Designing a minibinder for a Spo0A C-terminal domain protein

The target is a sporulation initiation factor Spo0A C-terminal domain-containing protein from Eubacteriales.

Target sequence: MSTVSNRAINDYLSEVGIYHSSRAYEFLLIGIRAILDGAVDRYRAGAIYDYVANQAGVKSDQVDRAIRQAIRKTASPISNKEFLIRAADELKFTADANAFLFAGPSESSG

Starting binder sequence: DLVNFRIRLLERLYRRVKEFIEEKGGNEELTKELEKLYKQTKILLHKYIEAGNYDGVRRVLRDFIRKLKKIVEKARSQSS

The predicted pose of the binder on its target:
């Protein structure tokens, strides 16, 4: 189970230009979390779409199209798969940094 | 974009360490050390961003985090 919070994913998406009002927002949240949790093969875009579609109760084509449309509106439009992998990598870097800085015996002893 | 996320990360980590120092008694020397580190890191980060050197951006952030850890350790030891 990943230590990355939904708030952290939301902050990342907002910073790259994808807001809660986007139709793709839920799909991206689920997809990025699935990659972080190791629930899907991050190198297989179809597997990611199938997972998200199942969780969201939609079809995989709808997931693909919605994410592509949202990414096209960002400052650095890249493939859906590259966007998802990059987001997961940056969020893990951030979580690891926070854990590194503030890990302490008192928090671990609980 | 991704660069903006990294700039915001710098600010969030700075704020959290500043709050930690204040919780440990507000050591002025550590606060000054933190402020100097944050300002210097921002300058370096912007220079690498402007140059399009994204490996440099990642390196600057890693170095910042390592130095922040030393400040956090100093704040803990001075309060105990």
């Amino acid at each position: 189970m990943s230590t990355v919070s939904n708030r952290a994913i939301n902050d990342y998406l907002s910073e790259v230009g994808i807001y809660h009002s986007s139709r793709a927002y839920e799909f991206l949240l689920i997809g990025i979390r699935a990659i972080l949790d190791g629930a899907v093969d991050r190198y297989r875009a179809g597997a990611i779409y199938d997972y998200v579609a199942n969780q969201a109760g939609v079809k995989s084509d709808q997931v693909d199209r919605a994410i592509r449309q949202a990414i096209r509106k960002t400052a650095s439009p890249i493939s859906n798969k590259e966007f998802l992998i990059r987001a997961a990598d940056e969020l893990k870097f951030t979580a690891d940094a926070n854990a590194f800085l503030f890990a302490g015996p008192s928090e671990s002893s609980g | 974009d991704l660069v903006n996320f990294r700039i915001r990360l710098l600010e969030r980590l700075y704020r959290r360490v500043k709050e930690f120092i204040e919780e440990k008694g507000g050591n002025e020397e550590l606060t000054k050390e933190l402020e100097k580190l944050y300002k210097q890191t921002k300058i370096l980060l912007h220079k690498y961003i402007e140059a399009g050197n994204y490996d440099g951006v990642r390196r600057v952030l890693r170095d910042f985090i390592r130095k922040l850890k030393k400040i956090v350790e100093k704040a803990r030891s001075q309060s105990s």

All structures and binding effects here are model predictions, and experiments might show something different.

1. If R to Y at position 8 goes into the binder's first helix, is the complex more or less stable? Result: Less stable, by prediction, so the starting design remains the baseline. R8 lies against the target's E15 and forms a salt bridge with it. Tyrosine is bulky and uncharged, which may suit this spot poorly, but the variant cannot be placed reliably on the target, so its contacts are unknown.

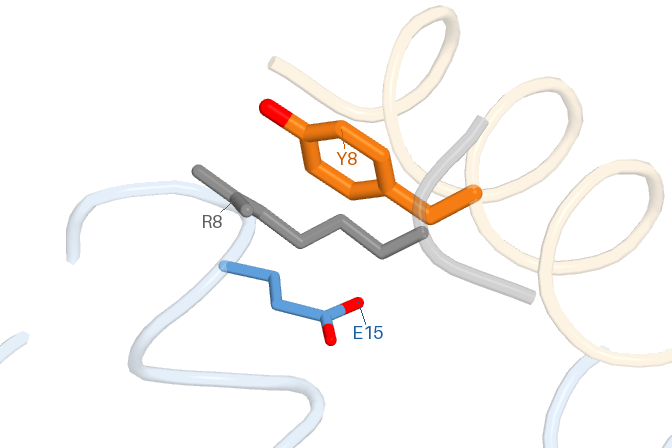
R to Y at binder position 8 beside the target's E15, with the old side chain gray, the new one orange and target residues blue. Dashes in these pictures mark polar contacts in a single prediction; only those that persist from model to model count as bonds in the text.

2. Does R to S at the same position favour binding or disfavour it? Result: Neither, the model suggests, and the baseline stays. S8 replaces the salt bridge with a hydrogen bond to the target's E15, and the binder's K69 gains one to the backbone of target A103. A positive charge thus seems dispensable here if a polar link remains.

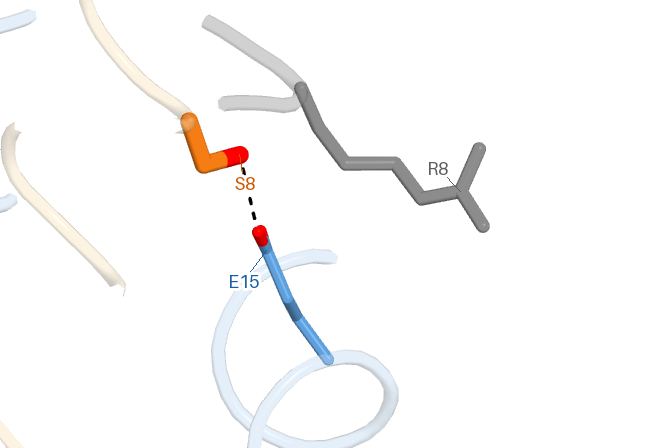
R to S at binder position 8, with the target's E15.

3. Will D to S at position 1, the binder's loop-like tip, let it engage the target more strongly? Result: Yes, more strongly in the prediction, and this becomes the baseline. D1 only grazes the target's E15 and S76, whereas S1 hydrogen bonds to E15, including backbone to backbone. Removing a negative charge beside a glutamate plausibly eases that approach. The binder's L13 also settles against target A97, while its R8 lies less snugly on E15.

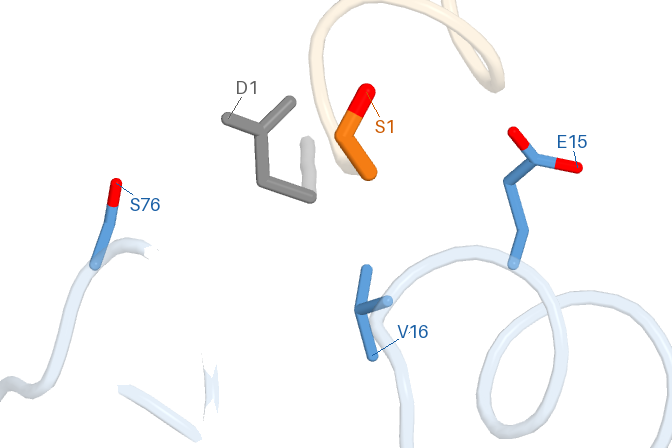
D to S at binder position 1, with the target's E15, V16 and S76.

4. What is the impact on binding strength of L to A at position 13 with V to H at position 17? Result: Predicted strength decreases sharply, and both swaps are dropped. In the first helix, L13 rests on the target's A97 and V17 skims its L101 and F102. Less nonpolar surface and a polar ring may both suit this greasy patch badly, but the model finds no dependable arrangement to show it.

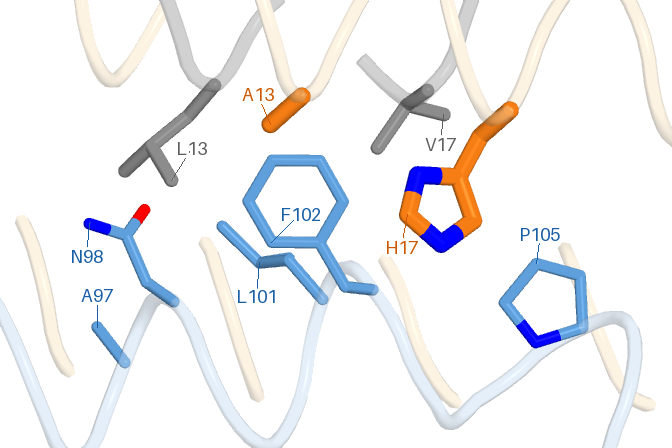
L to A at binder position 13 and V to H at 17, with the target's A97, N98, L101, F102 and P105.

5. Suppose F to Y at position 5 and K to E at position 36 are present. Is this a poorer binder? Result: No, a better one as modelled, and both swaps enter the baseline. Y5, in the first helix, keeps the ring's contact with the target's Y12 and E15 and adds a hydrogen bond to its T94. Position 36, in the second helix, has no lasting target contact either way. The new hydroxyl is the visible explanation, though the swaps are not tested apart.

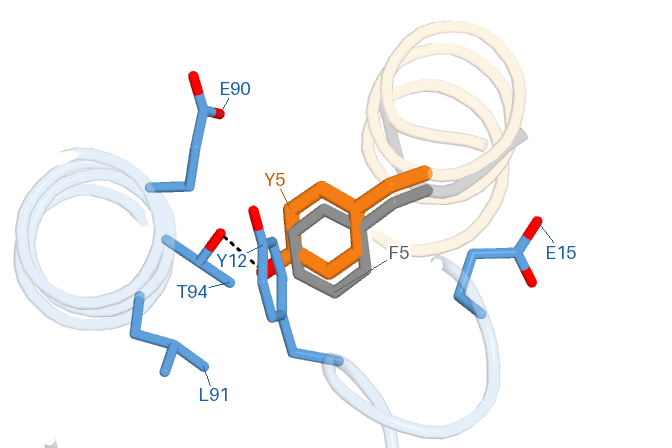
F to Y at binder position 5, with the target's Y12, E15, E90, L91 and T94.

6. With L to V at position 9 and I to Q at position 65, is binding stronger or weaker? Result: Much weaker, by prediction, so the baseline holds. The shorter V9 keeps the target's T94 but loses its F93. In the third helix, I65 spans target F93, A97, F100 and L101, while polar Q65 keeps only A97 and F100. The binder's R62 also leaves F93, and its R58 loses a salt bridge to target E90. Together the swaps appear to strip the hydrophobic centre of the interface.

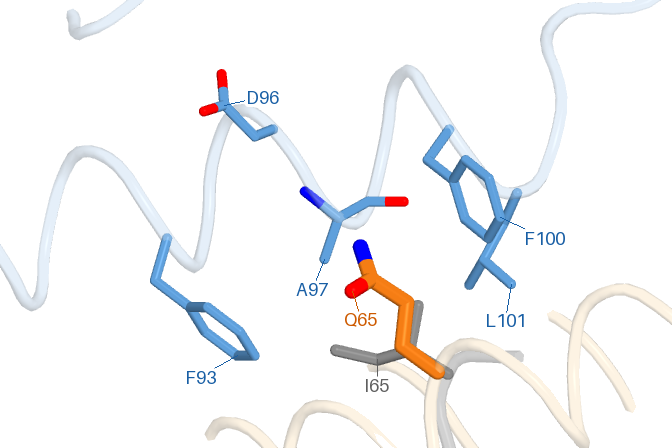
I to Q at binder position 65, with the target's F93, D96, A97, F100 and L101.

7. If Y to W at position 5 and V to Q at position 72 go in, is the complex more or less stable? Result: The model makes it less stable, and neither is kept. W5 touches the target's D11, Y12, E15 and L91 but lacks the hydrogen bond to T94. Position 72, in the third helix, stays marginal. The binder shifts, gaining some contacts while its L2 leaves target R86 and E90 and its F20 leaves target F102. The larger ring may be forcing a less suitable seating.

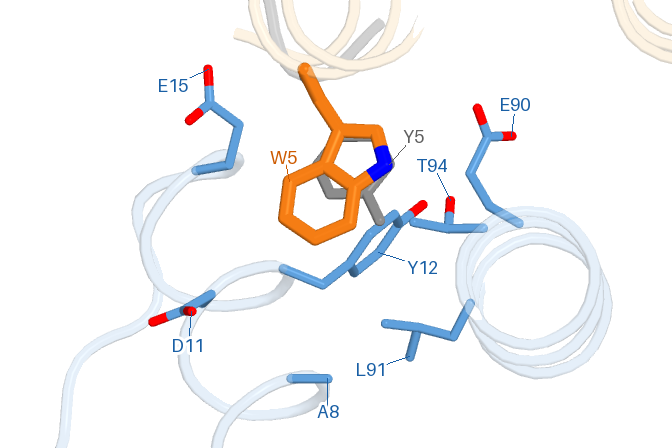
Y to W at binder position 5, with the target's A8, D11, Y12, E15, E90, L91 and T94.

8. Does K to G at position 69, in the third helix, favour binding or disfavour it? Result: Neither, as far as the prediction goes, and K69 stays. The lysine lies along the target's F100 and L101 and hydrogen bonds to the backbone of F100 and A103, nearly all of which glycine gives up. New contacts may compensate, as the binder's V17 meets target F102 and its R76 bonds to the backbone of target L101, although its L2 and F20 lose some packing.

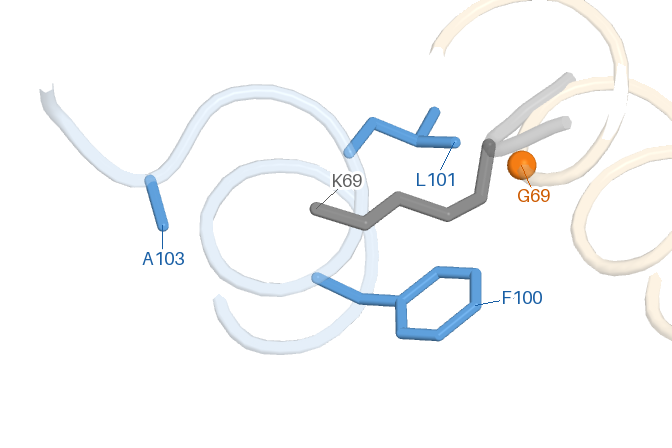
K to G at binder position 69, with the target's F100, L101 and A103.

9. Will L to K at position 13 with R to F at position 16 let the binder engage more strongly? Result: No, far less strongly in the model, so both are discarded. R16, in the first helix, both hydrogen bonds to the target's N98 and leans on its F102. F16 keeps only the latter contact, and K13 takes over N98. The binder's F20 and R62 lose target F102 and F93 respectively. Moving the charge to position 13 may put it too near hydrophobic surface.

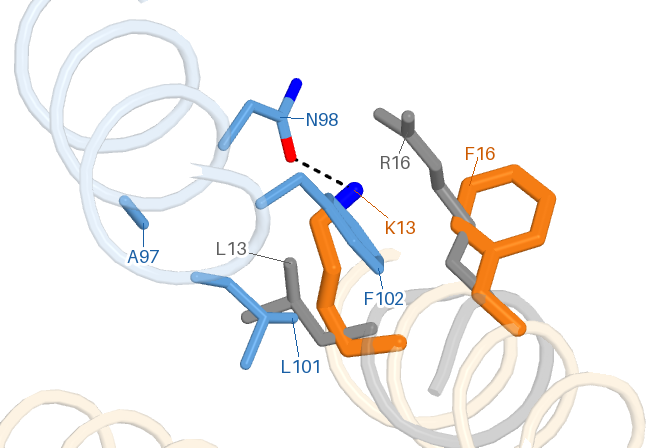
L to K at binder position 13 and R to F at 16, with the target's A97, N98, L101 and F102.

10. What is the impact of Y to R at position 5 on binding strength? Result: Computed strength falls steeply, and Y5 is retained. R5 forms a salt bridge with the target's E15 but gives up the ring's contacts with Y12 and E15 and the hydrogen bond to T94. The binder's L2 moves from target R86 and E90 to V16, and its R16 lets go of target N98. Charge pairing seems a poor substitute for a well-fitted ring here.

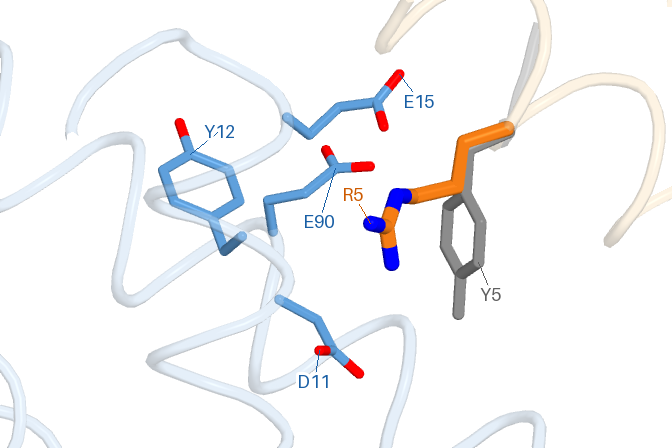
Y to R at binder position 5, with the old binder laid onto the new pose and the target's D11, Y12, E15 and E90.

11. Suppose S to H at position 1 and L to I at position 13 are present. Is this a poorer binder? Result: Yes, a much poorer one by prediction, and the baseline stands. H1 brushes the area around the target's E15 without serine's backbone hydrogen bond. I13, like leucine in this baseline, hardly reaches target L101. The binder's L2, R58 and R62 also lose their hold on target R86, E90 and F93 respectively. Either the bulkier tip or the differently branched helix residue could be responsible.

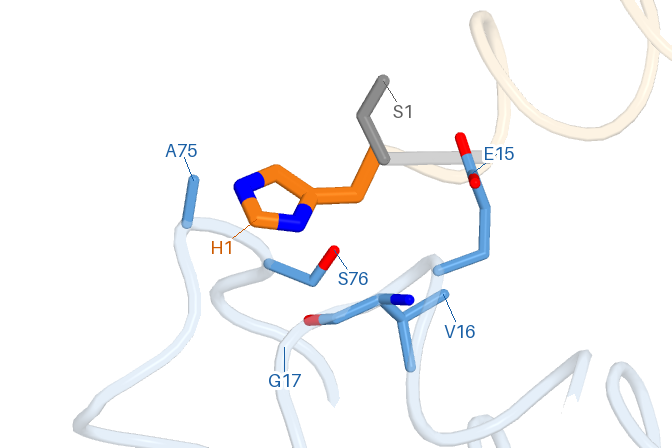
S to H at binder position 1, with the target's E15, V16, G17, A75 and S76.

12. With L to R at position 13 and R to Y at position 16, is binding stronger or weaker? Result: It is predicted to be far weaker, so neither carries forward. R13 hydrogen bonds to the target's N98 and the backbone of T94, while Y16 keeps F102 but not N98. The binder's I65 loses target F93 and L101, and its F20 loses target F102. As in variant 9, new polar bonds seem not to repay lost hydrophobic contact.

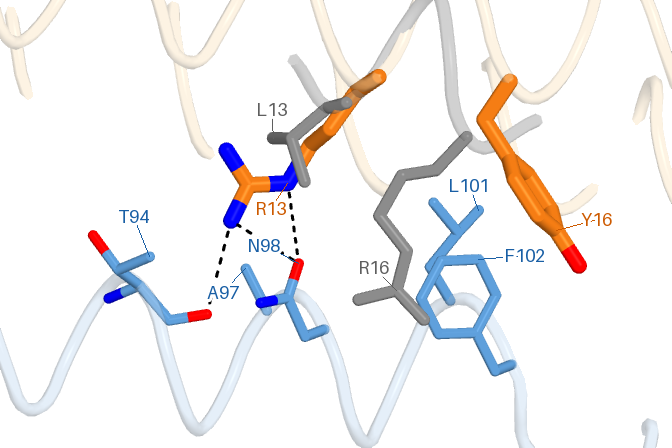
L to R at binder position 13 and R to Y at 16, with the target's T94, A97, N98, L101 and F102.

13. If N to Q at position 4 and R to I at position 58 go in, is the complex more or less stable? Result: Less stable, as computed, and the baseline is unchanged. Position 4, in the first helix, only skims the target's E15 with either residue. In the third helix, R58 forms a salt bridge with target E90, whereas I58 makes no consistent contact. That lost charge pair is the likelier cause, though it is not isolated.

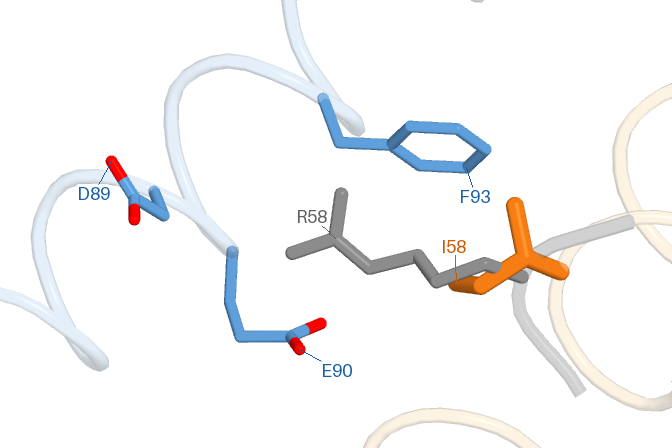
R to I at binder position 58, with the target's D89, E90 and F93.

14. Does R to K at position 8 with V to T at position 17 favour binding or disfavour it? Result: The prediction says it favours it, and both swaps join the baseline. K8 preserves the close contact and salt bridge with the target's E15, and T17 stays at the fringe of target F102. The binder's R58 gains a salt bridge to target D89, which may help, but the contacts at the swapped positions do not explain the gain.

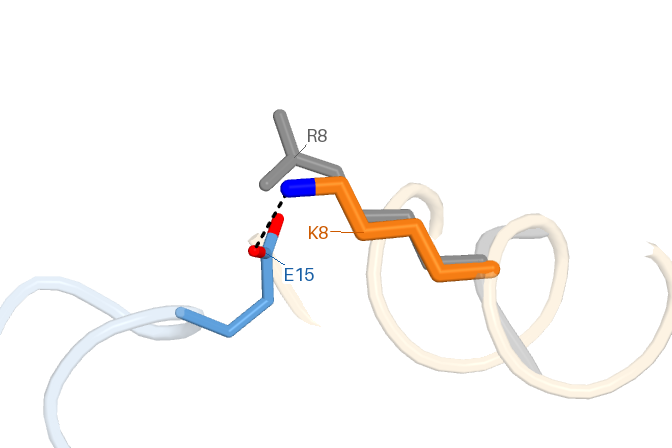
R to K at binder position 8, with the target's E15.

15. Will L to Q at position 61, in the third helix, let the binder engage more strongly? Result: No, less strongly as modelled, so L61 stays. Both residues rest on the target's F93, but a polar amide is probably a poorer partner for that ring. The binder's R58 also loses its bridge to target D89, although its L13 gains contact with target L101.

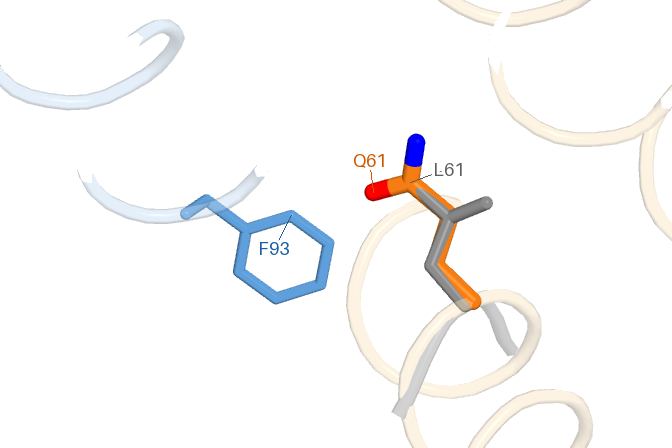
L to Q at binder position 61, with the target's F93.

16. What is the impact on binding strength of E to R at position 73 with R to L at position 76? Result: Predicted strength decreases greatly, and both are dropped. Late in the third helix, R73 makes a new salt bridge to the target's E107, while position 76 trades light contact with target L101, F102 and A103 for a graze of P105. The binder's R16 loses target N98, and its R58 loses target D89 and F93. The peripheral bridge may come at the expense of central contacts.

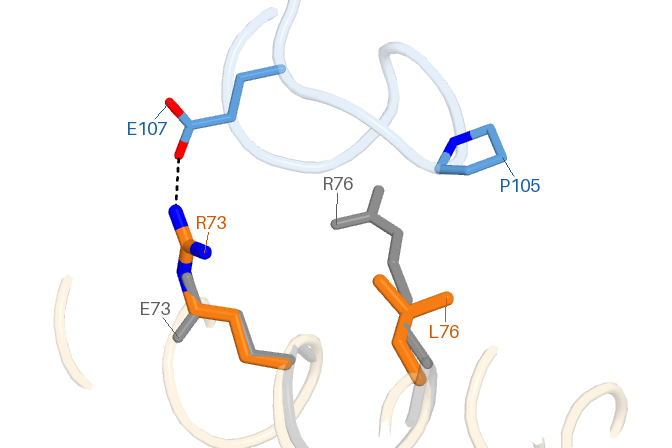
E to R at binder position 73 and R to L at 76, with the old binder laid onto the new pose and the target's P105 and E107.

17. Suppose K to R at position 32 is present. Is this a poorer binder? Result: No, it is expected to be about as good, and the baseline keeps K32. Neither residue makes sustained target contact from this second-helix position, and the charge is preserved.

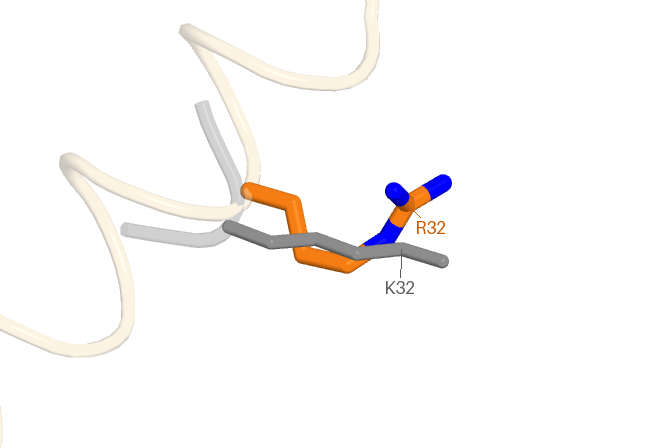
K to R at binder position 32, with no target residue close enough to be drawn.

18. With R to Y at position 6 and E to Y at position 73, is binding stronger or weaker? Result: Far weaker in the prediction, so both are rejected. In the first helix, Y6 touches and hydrogen bonds to the target's E90 but cannot reproduce arginine's salt bridge. Position 73 remains out of regular contact. The binder's L2 loses target E90 and its R58 loses target D89, suggesting that this acidic patch prefers a charged partner at position 6.

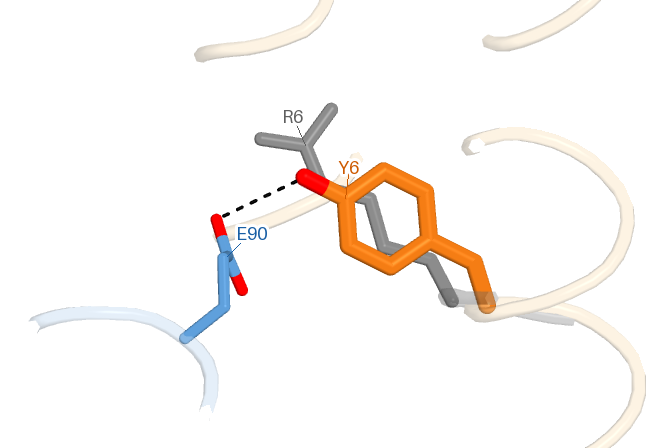
R to Y at binder position 6, with the target's E90.

The best design is variant 14, which carries S1, Y5, K8, T17 and E36. It is predicted to bind far better than the starting design, with a confidently modelled interface.

Final binder sequence: SLVNYRIKLLERLYRRTKEFIEEKGGNEELTKELEELYKQTKILLHKYIEAGNYDGVRRVLRDFIRKLKKIVEKARSQSS

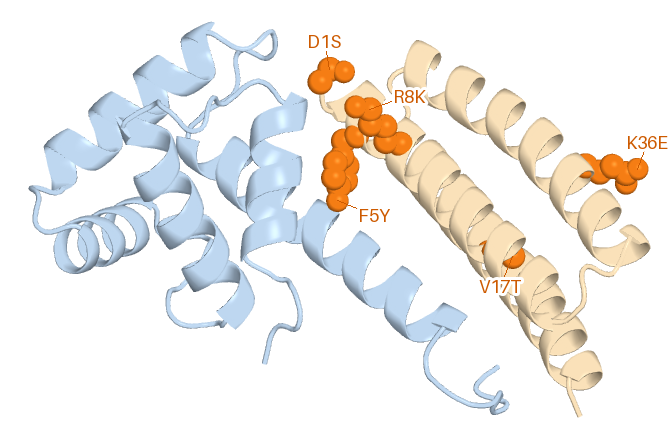
The whole final complex, with the target pale blue, the binder pale orange and side chains that differ from the start as orange spheres.

What does this target want from a binder? The predictions favour nonpolar side chains from the first and third helices over the target's F93, A97, F100 and L101, supplied by the binder's L9, L61, I65 and L68. They also favour arginines at binder positions 6 and 58, facing the target's acidic D89 and E90, and at position 16, reaching its N98 and F102.

Around the target's Y12 and E15, the predictions favour a small, neutral serine at binder position 1, leucine at 2 as modelled throughout, and tyrosine at 5, whose hydroxyl reaches target T94. Position 8 accommodates lysine, arginine or serine, while position 69 tolerates losing its side chain.

The predictions argue against tyrosine at binder position 8, arginine at 5 and glutamine at 61. With less certainty, since the swaps come in pairs, they also argue against replacing L13, shortening L9, making position 65 polar, enlarging the ring at 5 or removing the arginines at 6, 16 and 58. A new salt bridge or hydrogen bond is not favoured when it costs the central contacts.